# Fitting a minibinder to the loops of a pentapeptide repeat protein

A site made of loops, with a few greasy side chains among many polar and charged ones, poses a chemical problem: a binder must cover the grease while finding partners for any polar groups it shields from water. Our target, a pentapeptide repeat-containing protein from Pseudanabaenaceae, offers such a site.

Target sequence: MTEELPSNLILVEQQPARPVRTLQALIKLYADGHRNFSGSDLRGVTVDILDKEVQNLDLHEVILTGSNLKAVILRGSENFKVDLCGADLSNCNLEGADLSKCRIDQCNFSNANLKKANLSGVSCRGSDFIKANVQIINSYSGDFAASNFIE

Starting 72-residue minibinder: MSVYDELMEAVENVLSRQRSSGRMSESKFRRALSEMRKRVEEIRREAGGLSAKEIRRKVSDALYEVMDEVNQ

Predicted starting complex, target first:
Amino acid sequence: MTEELPSNLILVEQQPARPVRTLQALIKLYADGHRNFSGSDLRGVTVDILDKEVQNLDLHEVILTGSNLKAVILRGSENFKVDLCGADLSNCNLEGADLSKCRIDQCNFSNANLKKANLSGVSCRGSDFIKANVQIINSYSGDFAASNFIE
Amino acid sequence: MSVYDELMEAVENVLSRQRSSGRMSESKFRRALSEMRKRVEEIRREAGGLSAKEIRRKVSDALYEVMDEVNQ
Repeated sequence: MTEELPSNLILVEQQPARPVRTLQALIKLYADGHRNFSGSDLRGVTVDILDKEVQNLDLHEVILTGSNLKAVILRGSENFKVDLCGADLSNCNLEGADLSKCRIDQCNFSNANLKKANLSGVSCRGSDFIKANVQIINSYSGDFAASNFIE
Repeated sequence: MSVYDELMEAVENVLSRQRSSGRMSESKFRRALSEMRKRVEEIRREAGGLSAKEIRRKVSDALYEVMDEVNQ
């Protein structure tokens, strides 16, 4: 008989959008099993590494389609992992976002505005940048193997 | 306790957790801590007109930079 996909993957594609305005709401709802945060307004949201409760940020396969992420700071490091692998960031405004050293493999950035974004040191294998605006990005030391940048 | 003492304590806590988890060697920890003391003092001297939120941002940015430097 047919082999079932993991249930959370199937449910993610069918979930209604739950837009959020804060990192705390995003993290809480993600931990509760929500994945669809399309249309969120997260402008200037920042991971605060000086917060006693900050740990690695795991948002893999999160759906943020069409969200405003202008100037977000989701900076990763060897010491604090930020995992967005498999995320849908299509049609997002990521202008001036700091995603440096994040794991963003297998992401959908199609039609996203990444102008002036910092993608230095990222792991970004197999990601889709079709029709994305990548003007003035910082990609120093990033790994973009197998990513698609077709204009 | 001043805001800068509180921020330096937060920095020490972050770096101590990195050391105790094995993600940062003792030598890297000591270099990072020493450099952060210098950076926070520089921010304190140059912070005229900055809000507490802006000062915290500057200290956080410095911590990322210092951790990158010691890991190179």

All structures and binding effects here are computed, not measured, and may be mistaken. Each trial makes substitutions in the baseline, the best design so far.

## 1. R17N, Q18A and S60I

On binder helix 1, R17 grazes target D51 and K52, while Q18 hydrogen-bonds to target N79. On helix 3, S60 rests against target L50. Would these substitutions be expected to raise or lower binding?

Result: Raise it, most likely, and all three enter the baseline.

N17 hydrogen-bonds to target Q55, and I60 packs against target I49 and L50. A18 hardly reaches N79, but the binder's loop residues R23 and M24 gain contacts there. Isoleucine plausibly suits the greasy patch better than serine, though no substitution can be credited alone.

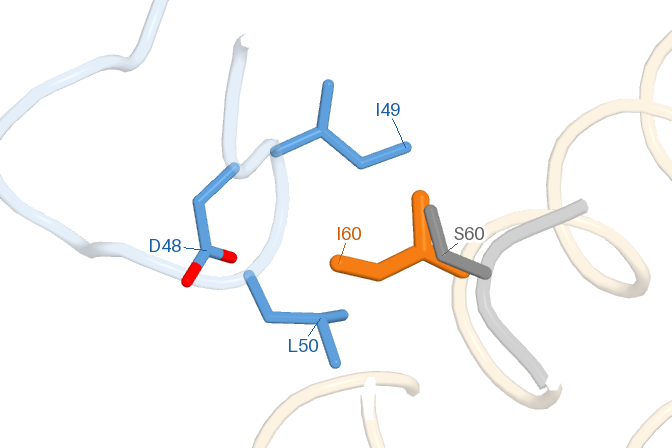
S60I near target D48, I49 and L50, with the old side chain gray, the new one orange and target residues blue. Only one of the repeated predictions is pictured each time, with dashes for its possible hydrogen bonds; some don't hold up in repeat predictions, and the text doesn't count them.

## 2. D68S

D68, on binder helix 3, forms a salt bridge with target K101. What does serine here do to predicted binding?

Result: Essentially nothing, so the baseline keeps D68.

S68 only brushes K101, while binder N71 gains a hydrogen bond to target E78. That may compensate, or the bridge may be worth little in competition with water.

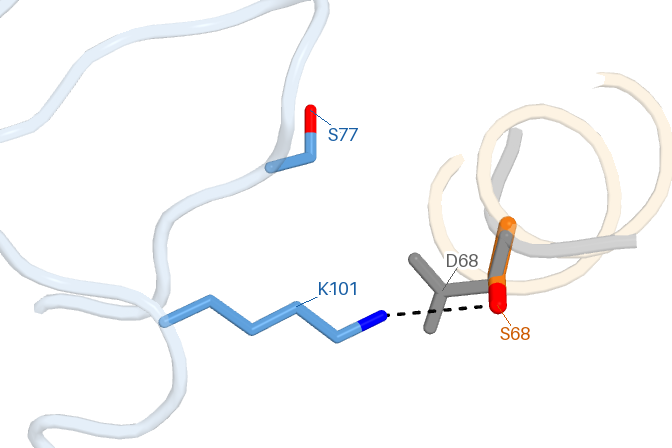
D68S beside target S77 and K101.

## 3. N17H, D61Y and Y64M

Binder N17 hydrogen-bonds to target Q55, and D61 grazes target R75. Y64, on helix 3, lies against target I49, R75 and S77 and hydrogen-bonds to R75's backbone. Do these substitutions make the modelled binder stickier?

Result: No, far less sticky. The baseline stands.

No reliable bound structure emerges. Methionine lacks tyrosine's ring and hydroxyl, a possible cause, but the other changes could also contribute.

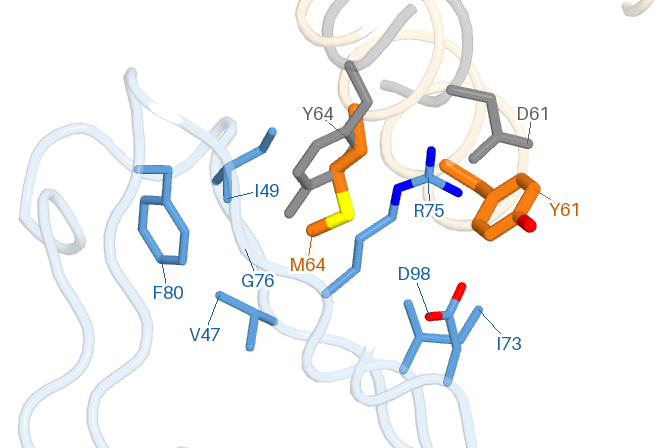
Y64M and D61Y near target I49, R75 and F80.

## 4. M24A, R56M and Y64L

Binder M24 touches target N79, and Y64 spans target I49, R75 and S77. R56, on helix 3, pairs with target D48 and leans on L50. Should this trio raise or lower predicted binding?

Result: Lower it sharply, so it is dropped.

The model cannot place the binder confidently. A positive charge, an aromatic ring and some loop bulk disappear together, and their costs cannot be separated.

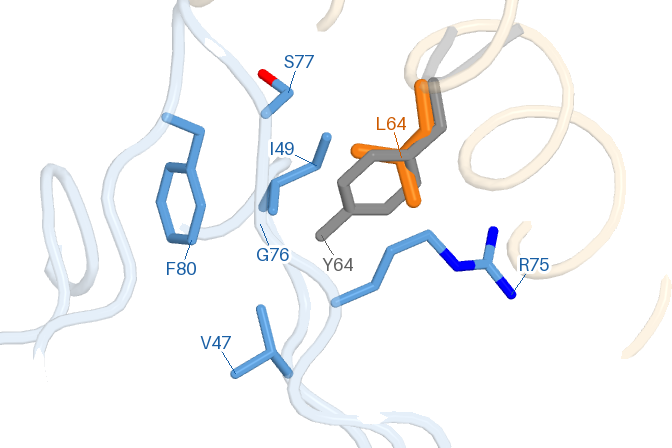
Y64L, laid onto the earlier design's pose, near target I49, R75 and S77.

## 5. I60L

Binder I60 covers target I49 and L50. What consequence does its isomer, leucine, have for computed binding?

Result: Little or none, and I60 stays.

L60 touches target D48 and L50, while binder V14 picks up I49 and binder N13 meets target K52. The greasy patch remains covered, which may explain the tolerance.

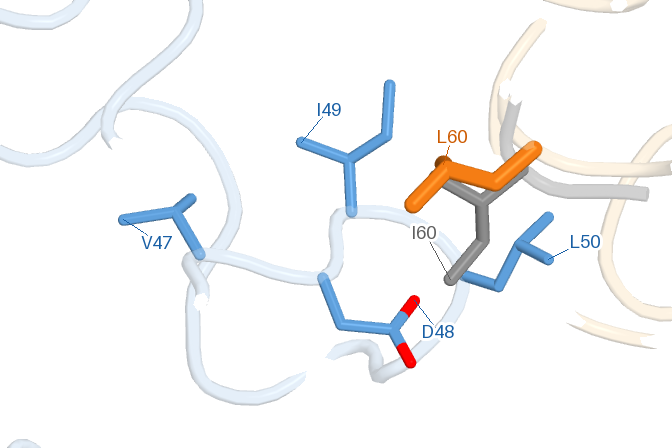
I60L beside target D48, I49 and L50.

## 6. V11T, R23K and R56Q

Binder V11, on helix 1, just reaches target L50. R23 makes backbone-mediated hydrogen bonds with target N79, and R56 bridges to target D48. Is this variant predicted to be stickier?

Result: No, much less sticky, and it is set aside.

No dependable pose is found. Glutamine cannot form a salt bridge with D48, making R56Q a suspect, though it is not tested alone.

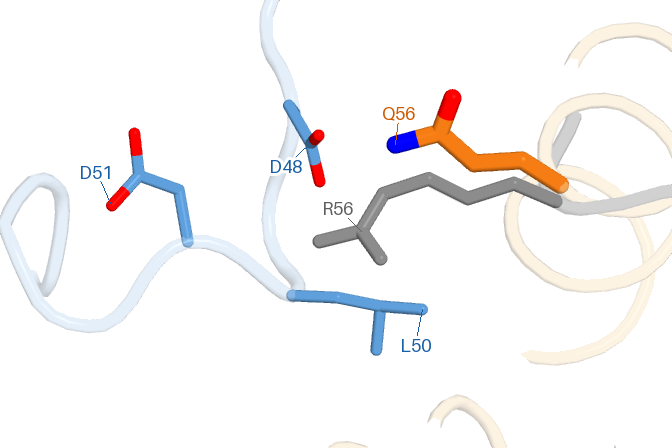
R56Q, overlaid on the earlier design's pose, near target D48, L50 and D51.

## 7. A18R, R56G and R57K

Binder A18 skims target N79, R56 engages target D48 and L50, and neighboring R57 grazes target T46. Which way would these substitutions be expected to move binding?

Result: Steeply down. The baseline is unchanged.

The binder's placement becomes uncertain. Glycine removes the salt bridge and tends to loosen helices, while arginine at 18 might crowd the target's loop. Either could contribute.

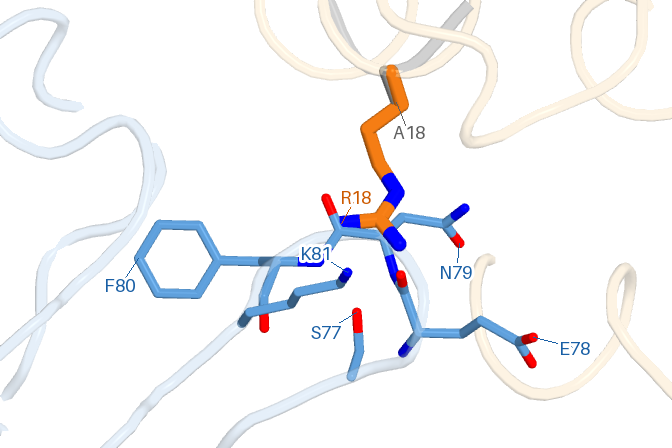
A18R, superimposed on the earlier design's pose, near target E78, N79 and F80.

## 8. L63H

L63, on binder helix 3, sits against target I49. How does histidine here affect predicted binding?

Result: Binding becomes much weaker, so L63 stays.

H63 touches both I49 and L50, but binder R23 loses a hydrogen bond to target N79, and M24 loses its packing there. A polar ring probably suits this greasy spot poorly and may shift the binder.

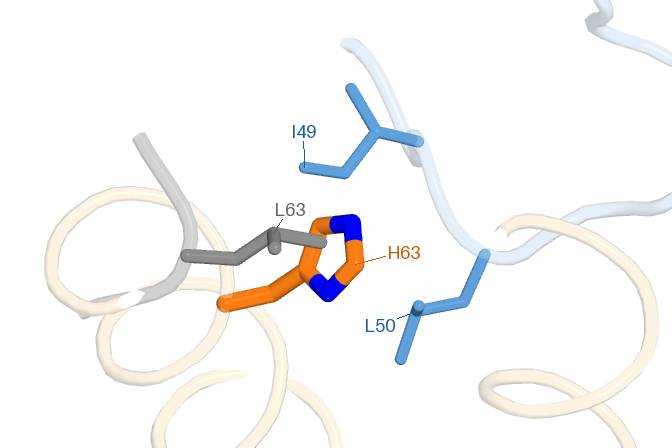
L63H against target I49 and L50.

## 9. R57K

Binder R57 makes only glancing contact with target T46. Does lysine here, on its own, make the modelled binder stickier?

Result: Yes, stickier. K57 joins the baseline.

K57 has no lasting contact with the target, so the contacts do not explain the gain. It does suggest that trial 7's loss came from the other substitutions.

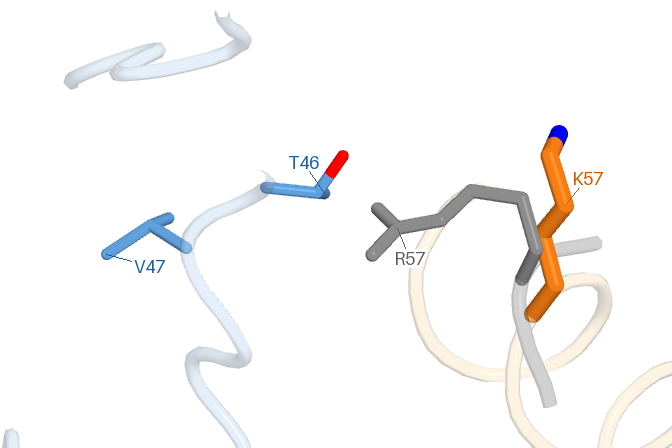
R57K near target T46 and V47.

## 10. R23E, I60L and D68Q

Binder R23 hydrogen-bonds with target N79 and lies against K81. I60 touches target D48, I49 and L50, and D68 pairs with target K101. Would these substitutions be expected to raise or lower binding?

Result: Lower it greatly, and none is kept.

No convincing complex is predicted. Earlier trials tolerate I60L and loss of the K101 bridge, so suspicion falls on R23E, perhaps through repulsion by target E78. That remains an inference.

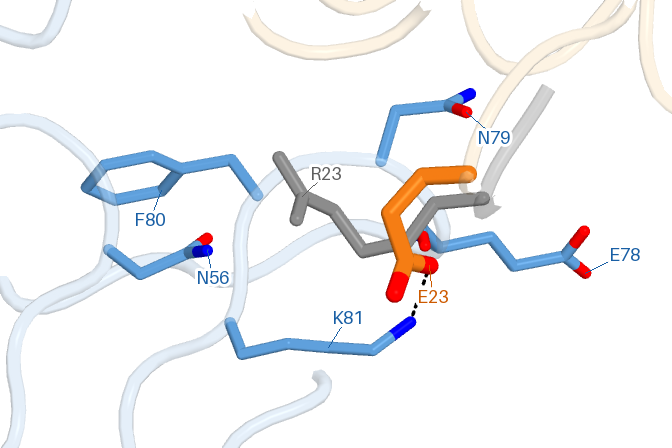
R23E near target E78, N79 and K81.

## 11. Y64D

Binder Y64 packs against target I49 and R75 and hydrogen-bonds to R75's backbone. What does aspartate here mean for computed binding?

Result: Binding becomes far weaker. Y64 is retained.

D64 forms a salt bridge with R75 and a hydrogen bond to target S77. However, the ring's packing is gone, as is that of binder M24 on target N79 and binder N71 on target E78. The new polar bonds apparently cannot replace a broad aromatic surface.

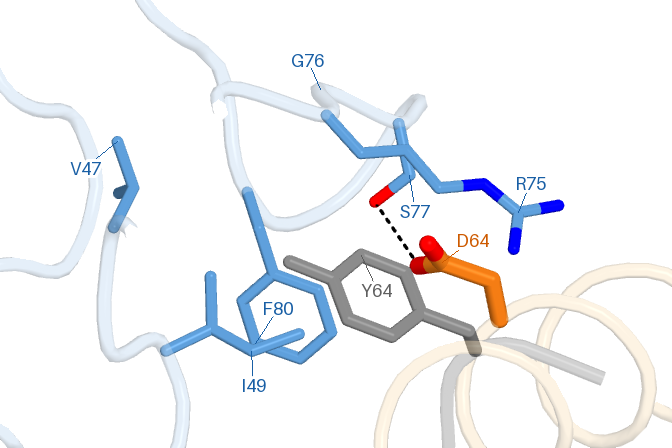
Y64D among target I49, R75 and S77.

## 12. M67H

M67, on binder helix 3, rests on target N79. Is histidine here predicted to make the binder stickier?

Result: No, less sticky, so M67 remains.

H67 packs against target S77 and N79 and hydrogen-bonds to the latter, so contacts alone do not explain the loss. Flexible methionine may fit better, at less cost in shedding water.

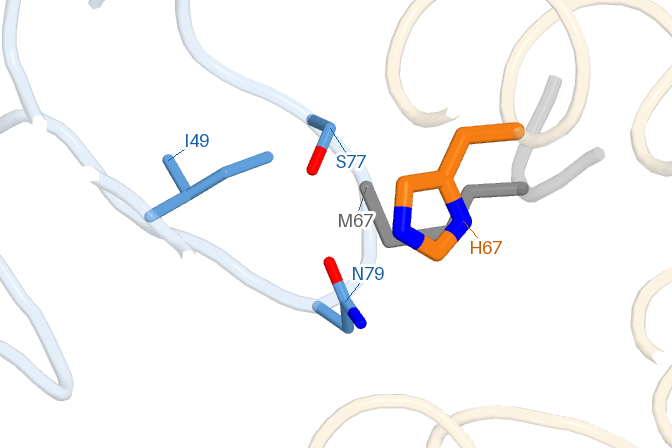
M67H near target I49, S77 and N79.

## 13. R23W

In the binder's loop, R23 touches target K81 and hydrogen-bonds with N79. Should tryptophan raise or lower predicted binding?

Result: Raise it, most likely. The baseline takes W23.

W23 keeps its backbone hydrogen bond to N79 and packs against target N56, N79 and K81. The large ring probably covers this surface better, and it removes a positive charge beside K81.

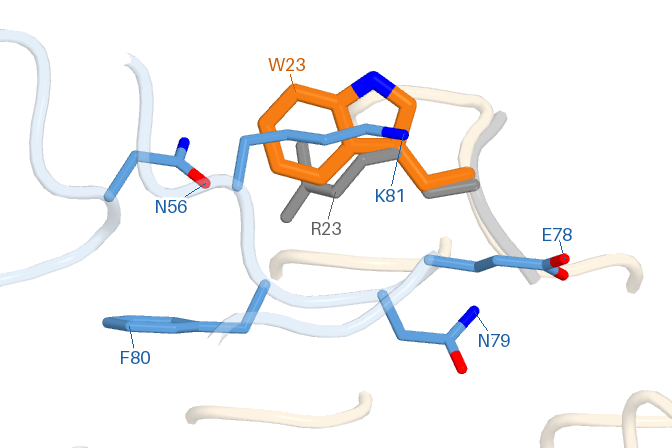
R23W beside target N56, N79 and K81.

## 14. N17S

In the current baseline, binder N17 packs against target Q55. What consequence does serine have for modelled binding?

Result: Binding becomes weaker, and N17 is kept.

S17 hydrogen-bonds to Q55, but that bond may not repay the packing lost with a shorter side chain.

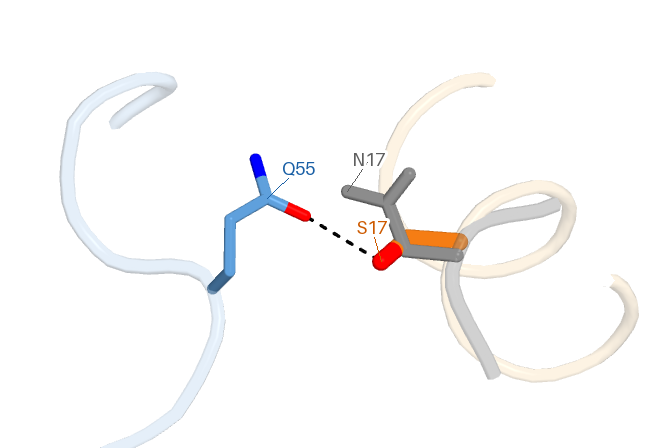
N17S next to target Q55.

## 15. R56E

Binder R56 bridges to target D48 and lies along L50. Does reversing its charge make the binder stickier in the prediction?

Result: No, far less sticky. R56 stays.

The model finds no trustworthy pose. Glutamate would face target D48, with D51 nearby, probably turning attraction into repulsion. This fits trials 4, 6 and 7, which also remove the positive charge.

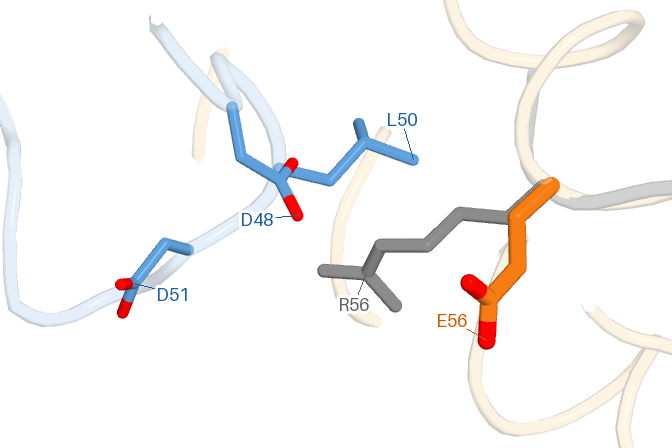
R56E, placed on the earlier design's pose, near target D48, L50 and D51.

## 16. R56K

Again the starting point is binder R56, touching target D48 and L50. Would lysine be expected to raise or lower binding?

Result: Lower it, though less than glutamate does. The baseline keeps arginine.

K56 preserves both the salt bridge and the packing, so the contacts leave the difference unexplained. Arginine's flat guanidinium group may grip the carboxylate with better geometry.

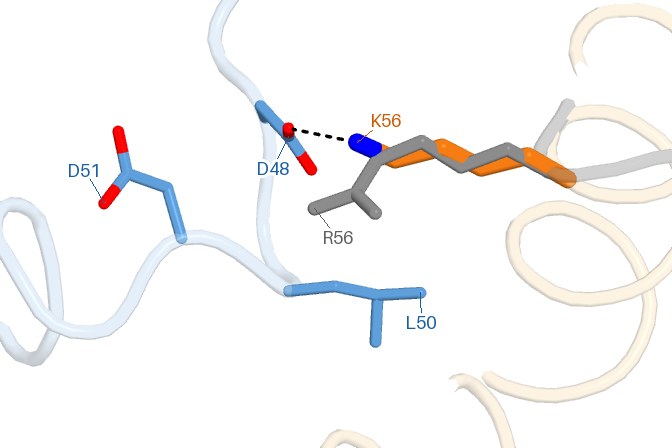
R56K beside target D48, L50 and D51.

## What this target wants

The best design carries R17N, Q18A, R23W, R57K and S60I. It has a confidently modelled interface and is predicted to bind far better than the start.

Final sequence: MSVYDELMEAVENVLSNARSSGWMSESKFRRALSEMRKRVEEIRREAGGLSAKEIRKKVIDALYEVMDEVNQ

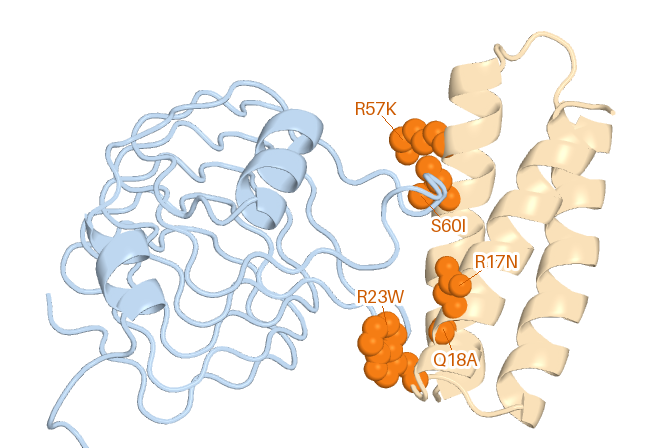
The final complex, with the target pale blue, the binder pale orange and side chains that differ from the start as orange spheres.

The predictions favor nonpolar cover for target I49 and L50, supplied by binder A10, V14, L63 and isoleucine or leucine at 60. Beside that patch, they favor arginine at binder position 56, paired with target D48, and tyrosine at 64, spanning target I49 and R75.

Around target N79, they favor tryptophan at binder position 23 and methionine at 67. Asparagine at 17 is preferred to serine against target Q55. Lysine is preferred at 57 for unclear reasons, and the bridge from binder D68 to target K101 appears dispensable.

The predictions argue against losing the positive charge at 56, placing histidine at 63 or 67, or trading the ring at 64 for an acid. At this site, an added hydrogen bond or salt bridge is not expected to make up for lost packing.